# Side-chain replacements in a nanobody against a PTS EIIB domain

The target is a PTS EIIB type-4 domain-containing protein from Bacillota.

Target sequence: MKNVFVRIDDRLLHGQVVVSWIPYLRAKEVVIADDEYANDEFISELIKSSGPEGVIVHVKTIDETAAYLSDDNQNKILVLLRSIEGIKKLIKKTKISSINIGGVGAAQGRKRYYNSIHLSDDELNILNDIANDNIYVEIRILPKDKAIIIKGN

Starting nanobody, numbered sequentially along the chain: QVQLVESGGGLVQAGGSLRLSCAASGFTFGPYYDAWFRRAPGKEREFVAYINGDDGSTEYTDSVKGRFTISRDHAKNTVSLQMNSLRPEDTAVYYCAKGIYVDNVLRSYWGQGTRVTVSA

All structures and binding changes here are computed predictions, and none has been measured.

## Round 1: A97T

It seems that A97T, when placed in the starting design, is strongly unfavorable to predicted binding. Ala97, in the binder's CDR3, rests against the target's Phe42. With threonine there, the binder can no longer be placed reliably on the target. Threonine branches right beside the backbone, so it probably takes up space that the phenyl ring needs. The starting design remains the reference, meaning the best design so far, on which each replacement is made.

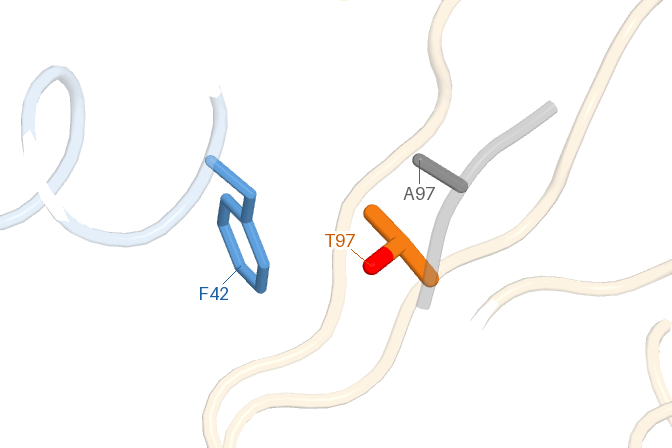
A97T beside target Phe42, with the old side chain in gray, the new one in orange and the target in blue. Here and below, any dashes link polar atoms that lie close in one sampled model; some don't hold up in repeat predictions, and the text doesn't count them.

## Round 2: Y33M

In a word, the prediction for Y33M is worse. Tyr33 of CDR1 lies against the target's Phe42 and Leu46, one helical turn apart. Methionine reaches both, although the binder's Arg45 stops packing against target Glu41. A flexible chain may cover this hydrophobic pair less well than a broad, rigid ring. The reference keeps Tyr33.

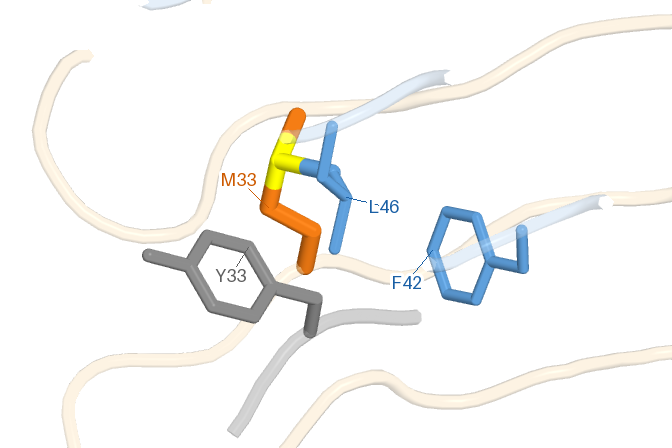
Y33M with target Phe42 and Leu46.

## Round 3: D34M

What D34M does, basically, is boost predicted binding. This CDR1 position only grazes the target's Phe42 with either side chain, and the binder's Val105 loses its contact with target Tyr37, so the contacts do not explain the gain. One possibility is that an uncharged, hydrophobic residue sits better within the nanobody and steadies its neighbors Tyr33 and Ala35, which both meet the target. D34M enters the reference.

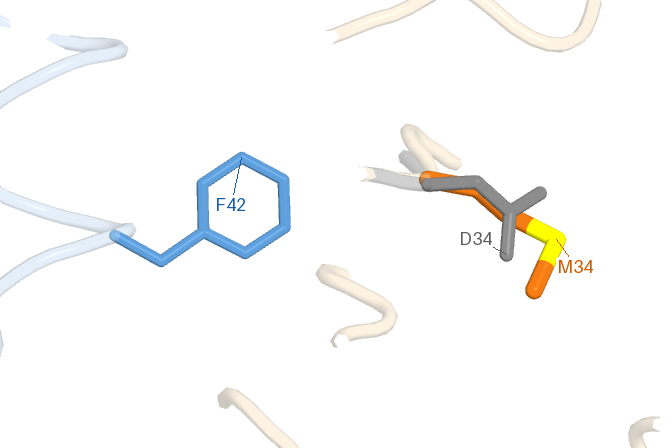
D34M near target Phe42.

## Round 4: N104D

Variant N104D, set against the reference, shows essentially no change in predicted affinity. Asn104 of CDR3 leans on Arg11 in a target loop, whereas aspartate only brushes the target's Arg11 and Tyr37. A negative charge near arginine looks attractive, but no salt bridge appears in the model. Asn104 stays.

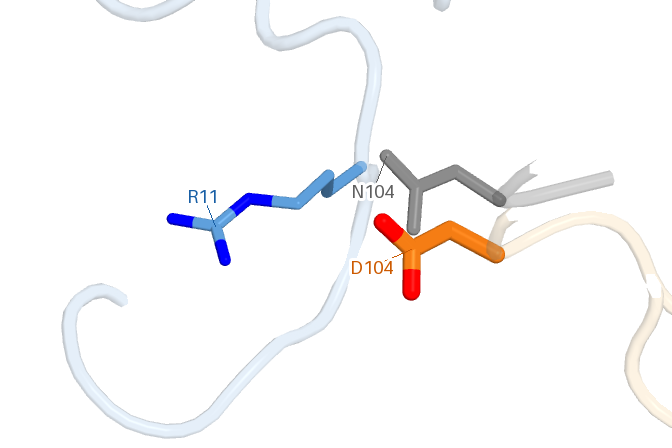
N104D beside target Arg11.

## Round 5: G99A

G99A is evaluated for its effect on binding, and the computed call is favorable. Gly99 in CDR3 hardly reaches the target's Phe42, while alanine sets a methyl group against the ring. The binder's Val105 also regains its contact with target Tyr37. The methyl plausibly fills a small gap, and replacing glycine may stiffen the loop too. The reference now carries D34M and G99A.

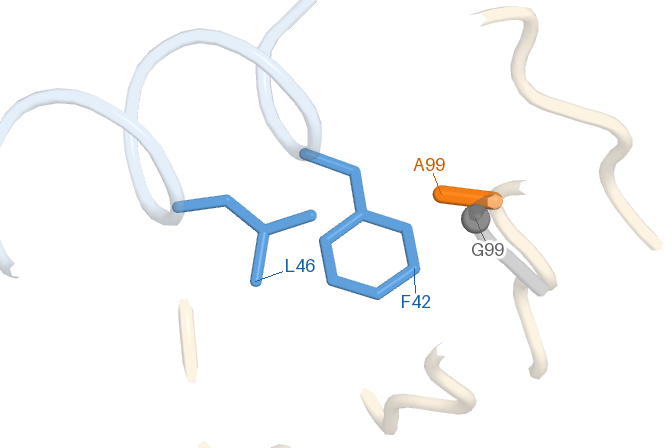
G99A with target Phe42 and Leu46.

## Round 6: A35L

The binder is changed by A35L, and what follows for predicted binding is severe impairment. Ala35 of CDR1 touches the target's Phe42, and the leucine variant yields no dependable bound arrangement. Leucine is hydrophobic, as a partner for phenylalanine should be, but its three extra carbons probably do not fit. The reference keeps Ala35.

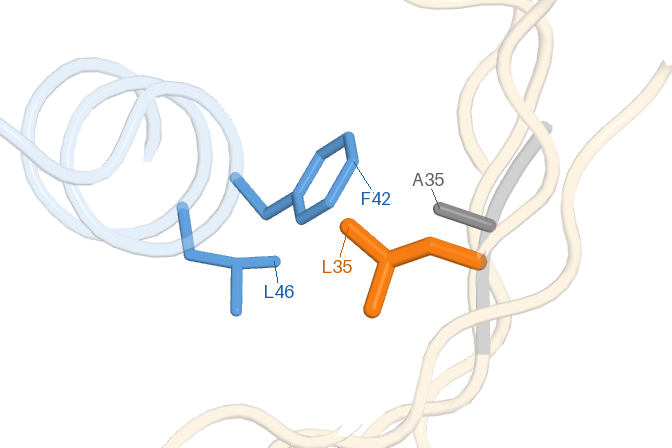
A35L with target Phe42 and Leu46.

## Round 7: Y33N

It seems that Y33N, when placed in the reference, is unfavorable to modelled binding. Tyrosine at this CDR1 position spans the target's Phe42 and Leu46, but asparagine retains only Leu46. A short polar amide is presumably a poor cover for this nonpolar stretch of helix. The replacement is dropped.

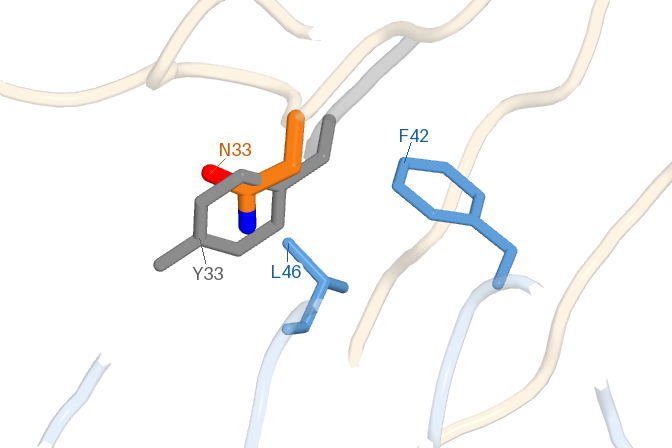
Y33N beside target Phe42 and Leu46.

## Round 8: A99K

Summed up briefly, the prediction for A99K is much worse. Ala99 in CDR3 sits against the target's Phe42, and with lysine no trustworthy complex emerges. Alanine outperforms both glycine and lysine here, which suggests a small nonpolar space with room for a methyl group but not for a long, charged chain. Ala99 stays.

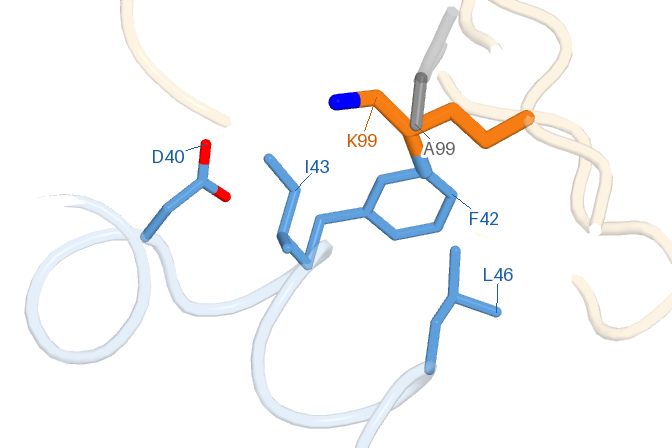
A99K among target Asp40, Phe42, Ile43 and Leu46.

## Round 9: S108V

What S108V does is reduce predicted binding. Ser108 of CDR3 forms a hydrogen bond with the target's Asp40 and touches Ile43. Valine contacts target Asp40, Phe42 and Ile43 but has no hydroxyl for that bond. The binder's Arg45 and Val105 also lose their packing against target Glu41 and Tyr37, respectively. Wider nonpolar contact apparently cannot make up for depriving a carboxylate of its partner, and Ser108 is retained.

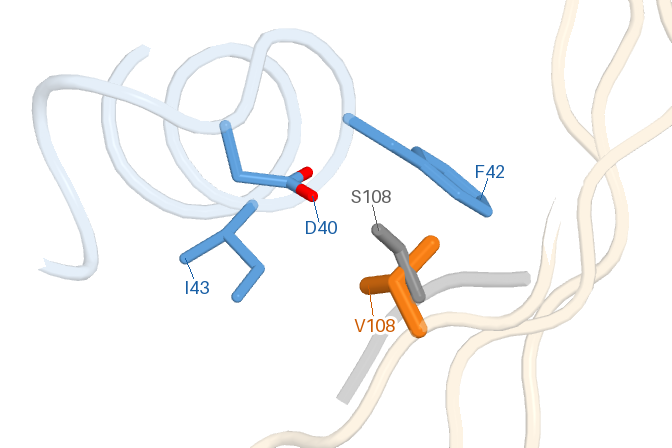
S108V with target Asp40, Phe42 and Ile43.

## Round 10: Y33K

Variant Y33K, assessed against the target, shows a loss in predicted affinity. Lysine keeps this CDR1 position's contact with target Leu46 but gives up Phe42, and the binder's Val105 slips from target Tyr37. Methionine, asparagine and lysine all fall short of tyrosine, even though methionine reaches both partners. The likeliest common cause is the missing aromatic ring. Tyr33 stays.

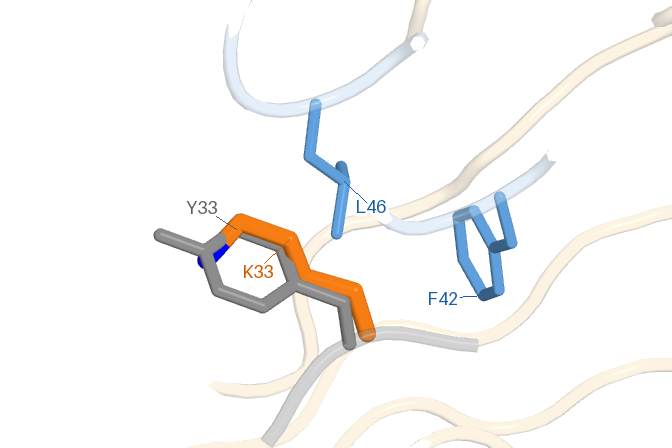
Y33K with target Phe42 and Leu46.

## Round 11: V105I

When V105I is evaluated for its effect on binding, the computed call is neutral. Val105 of CDR3 lies against the target's Tyr37, whereas isoleucine only skims target Glu36, Tyr37 and Arg82. Meanwhile the binder's Tyr50 settles against target Ser49. These small shifts may cancel, or neither may matter much. The reference keeps Val105.

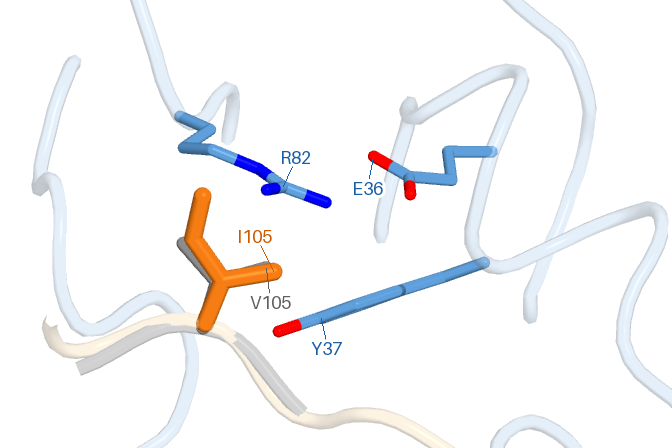
V105I near target Glu36, Tyr37 and Arg82.

## Round 12: R107W

Changing the binder by R107W leads to impairment of predicted binding. Arg107 of CDR3 forms a salt bridge with target Glu36 in the starting design, but in the current reference it merely brushes target Ile43, as does tryptophan. The binder's Val105 loses contact with target Tyr37, yet that also happens with the favorable D34M, so the contacts give no clear cause. Arg107 stays.

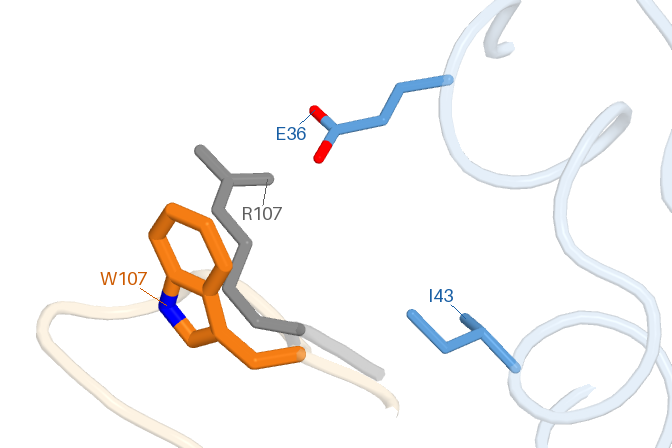
R107W with target Glu36 and Ile43.

## Round 13: I100V

It seems that I100V, when placed in the reference, is inconsequential for predicted binding. Neither side chain at this CDR3 position makes lasting contact with the target, so trimming one carbon presumably takes nothing from the interface. The reference keeps Ile100.

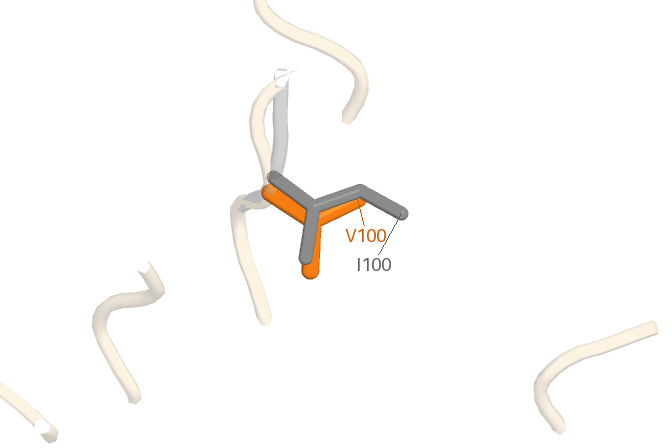
I100V, with no target residue near enough to be drawn.

## Round 14: R107Y

In a word, the prediction for R107Y is neutral. Like arginine, tyrosine at this CDR3 position makes only glancing contact with target Ile43. The binder's Tyr50 and Asn104 gain packing against target Ser49 and Arg11, respectively, while its Val105 loses target Tyr37. The positive charge thus appears dispensable. The added contacts might be why tyrosine fares better than tryptophan, though that is uncertain. The reference is unchanged.

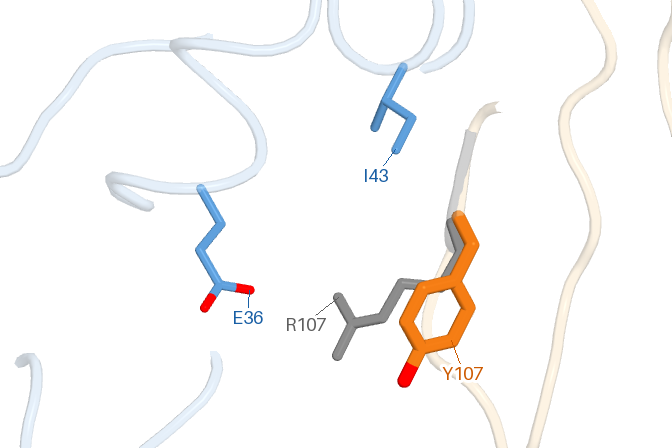
R107Y with target Glu36 and Ile43.

## Round 15: L106K

What L106K does, basically, is reduce predicted binding sharply. Leu106 of CDR3 nestles against the target's Tyr37 and Ile43 and makes a backbone hydrogen bond to Tyr37. Lysine retains only a faint touch on Ile43. Its charge is probably unwelcome on this hydrophobic patch, and the loss of the backbone bond suggests that the side chain helps hold the loop in position. The replacement is dropped.

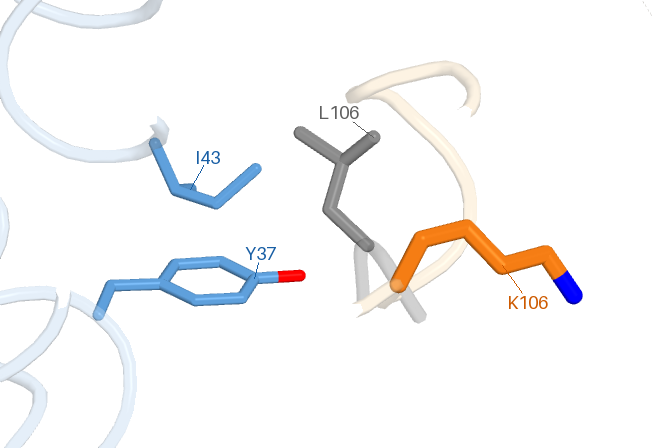
L106K beside target Tyr37 and Ile43.

## Round 16: L106W

Variant L106W, set against the reference, shows a gain in predicted affinity. Tryptophan preserves this CDR3 position's backbone hydrogen bond to target Tyr37 and its packing against Tyr37 and Ile43, although the binder's Val105 loses its own hold on Tyr37. Since the partners are the same, the gain may come from the broad indole ring covering them more fully than leucine does. L106W joins D34M and G99A in the reference.

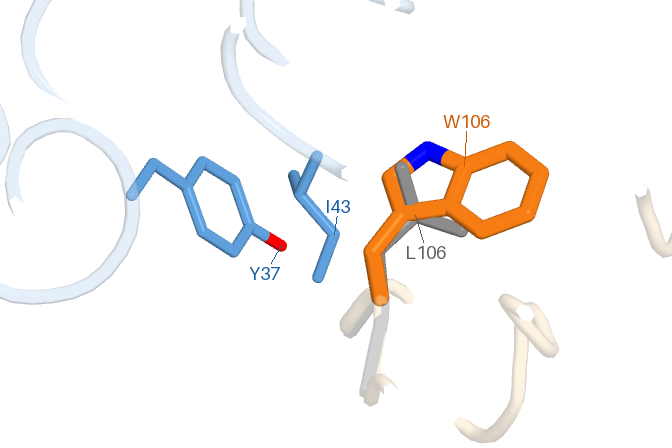
L106W beside target Tyr37 and Ile43.

## Round 17: Y101K

Y101K is evaluated for its effect on binding, and the computed call is neutral. Tyr101 of CDR3 only grazes the target's Arg11, and lysine makes no persistent target contact. Even a large chemical change seems to cost little at the edge of the interface. Tyr101 stays.

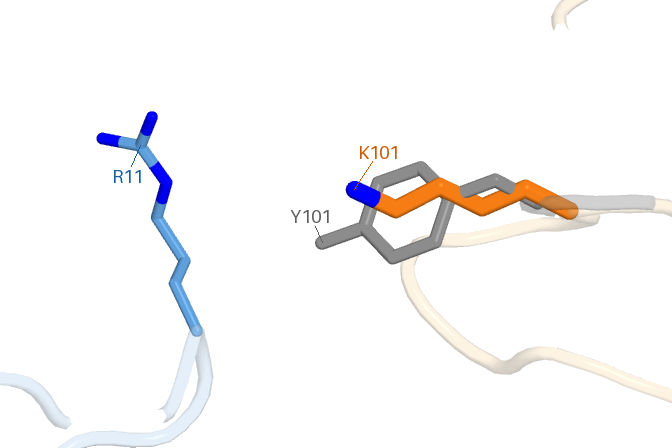
Y101K near target Arg11.

## Round 18: K98R

The binder is changed by K98R, with no net effect on predicted binding. Lysine and arginine at this CDR3 position each make only marginal contact with target Phe42. The exchange preserves a long, positive side chain, which probably explains the indifference. The reference keeps Lys98.

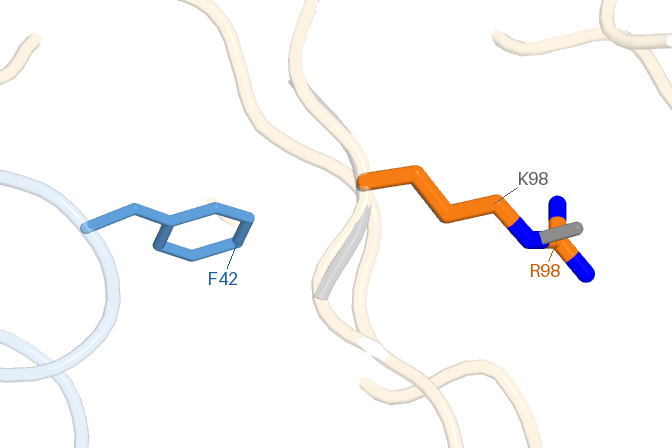
K98R near target Phe42.

## The design with D34M, G99A and L106W

The best design overall carries these three replacements. It is predicted to bind far better than the starting design, and its interface is modelled with confidence.

Final sequence: QVQLVESGGGLVQAGGSLRLSCAASGFTFGPYYMAWFRRAPGKEREFVAYINGDDGSTEYTDSVKGRFTISRDHAKNTVSLQMNSLRPEDTAVYYCAKAIYVDNVWRSYWGQGTRVTVSA

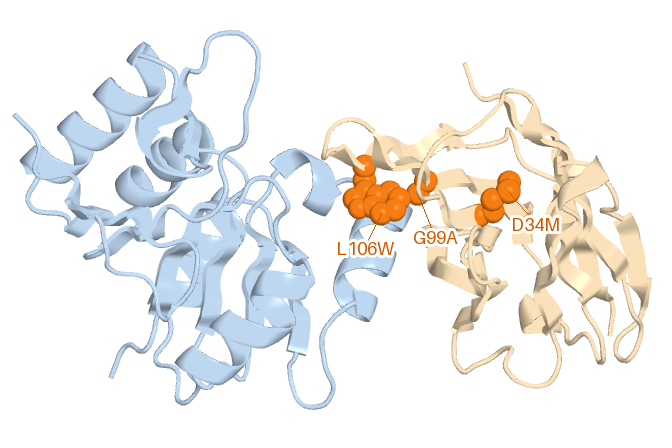
The whole final complex, with the target in pale blue, the binder in pale orange and the side chains that differ from the start as orange spheres.

## What this target wants from a binder

The predictions favor a binder that surrounds the target's Phe42 with a mixture of small and aromatic side chains. The binder's Ala35, Ala97 and Ala99 supply methyl groups, while its Tyr33, Phe37, Tyr50 and Trp110 supply rings, with the two tyrosines also covering target Leu46. Along the same helix, framework Arg45 forms a salt bridge with target Glu41, and framework Phe47 meets target Glu45. The roles of the framework residues and Tyr50 rest on modelled contacts alone, since no round varies them.

Beside this core, the predictions favor a large hydrophobic residue at binder position 106, with tryptophan ahead of leucine, against the target's Tyr37 and Ile43. They also favor serine at binder position 108, hydrogen bonded to target Asp40, and methionine over aspartate at 34, perhaps for an indirect reason.

The changes to avoid in the binder, on these predictions, are side chains bulkier than alanine at 35, 97 and 99, lysine at 106, loss of the ring at 33, loss of the hydroxyl at 108 and tryptophan at 107. Binder positions 98, 100, 101, 104 and 105 each tolerate the one replacement tried, as 107 tolerates tyrosine, but none of these improves predicted binding.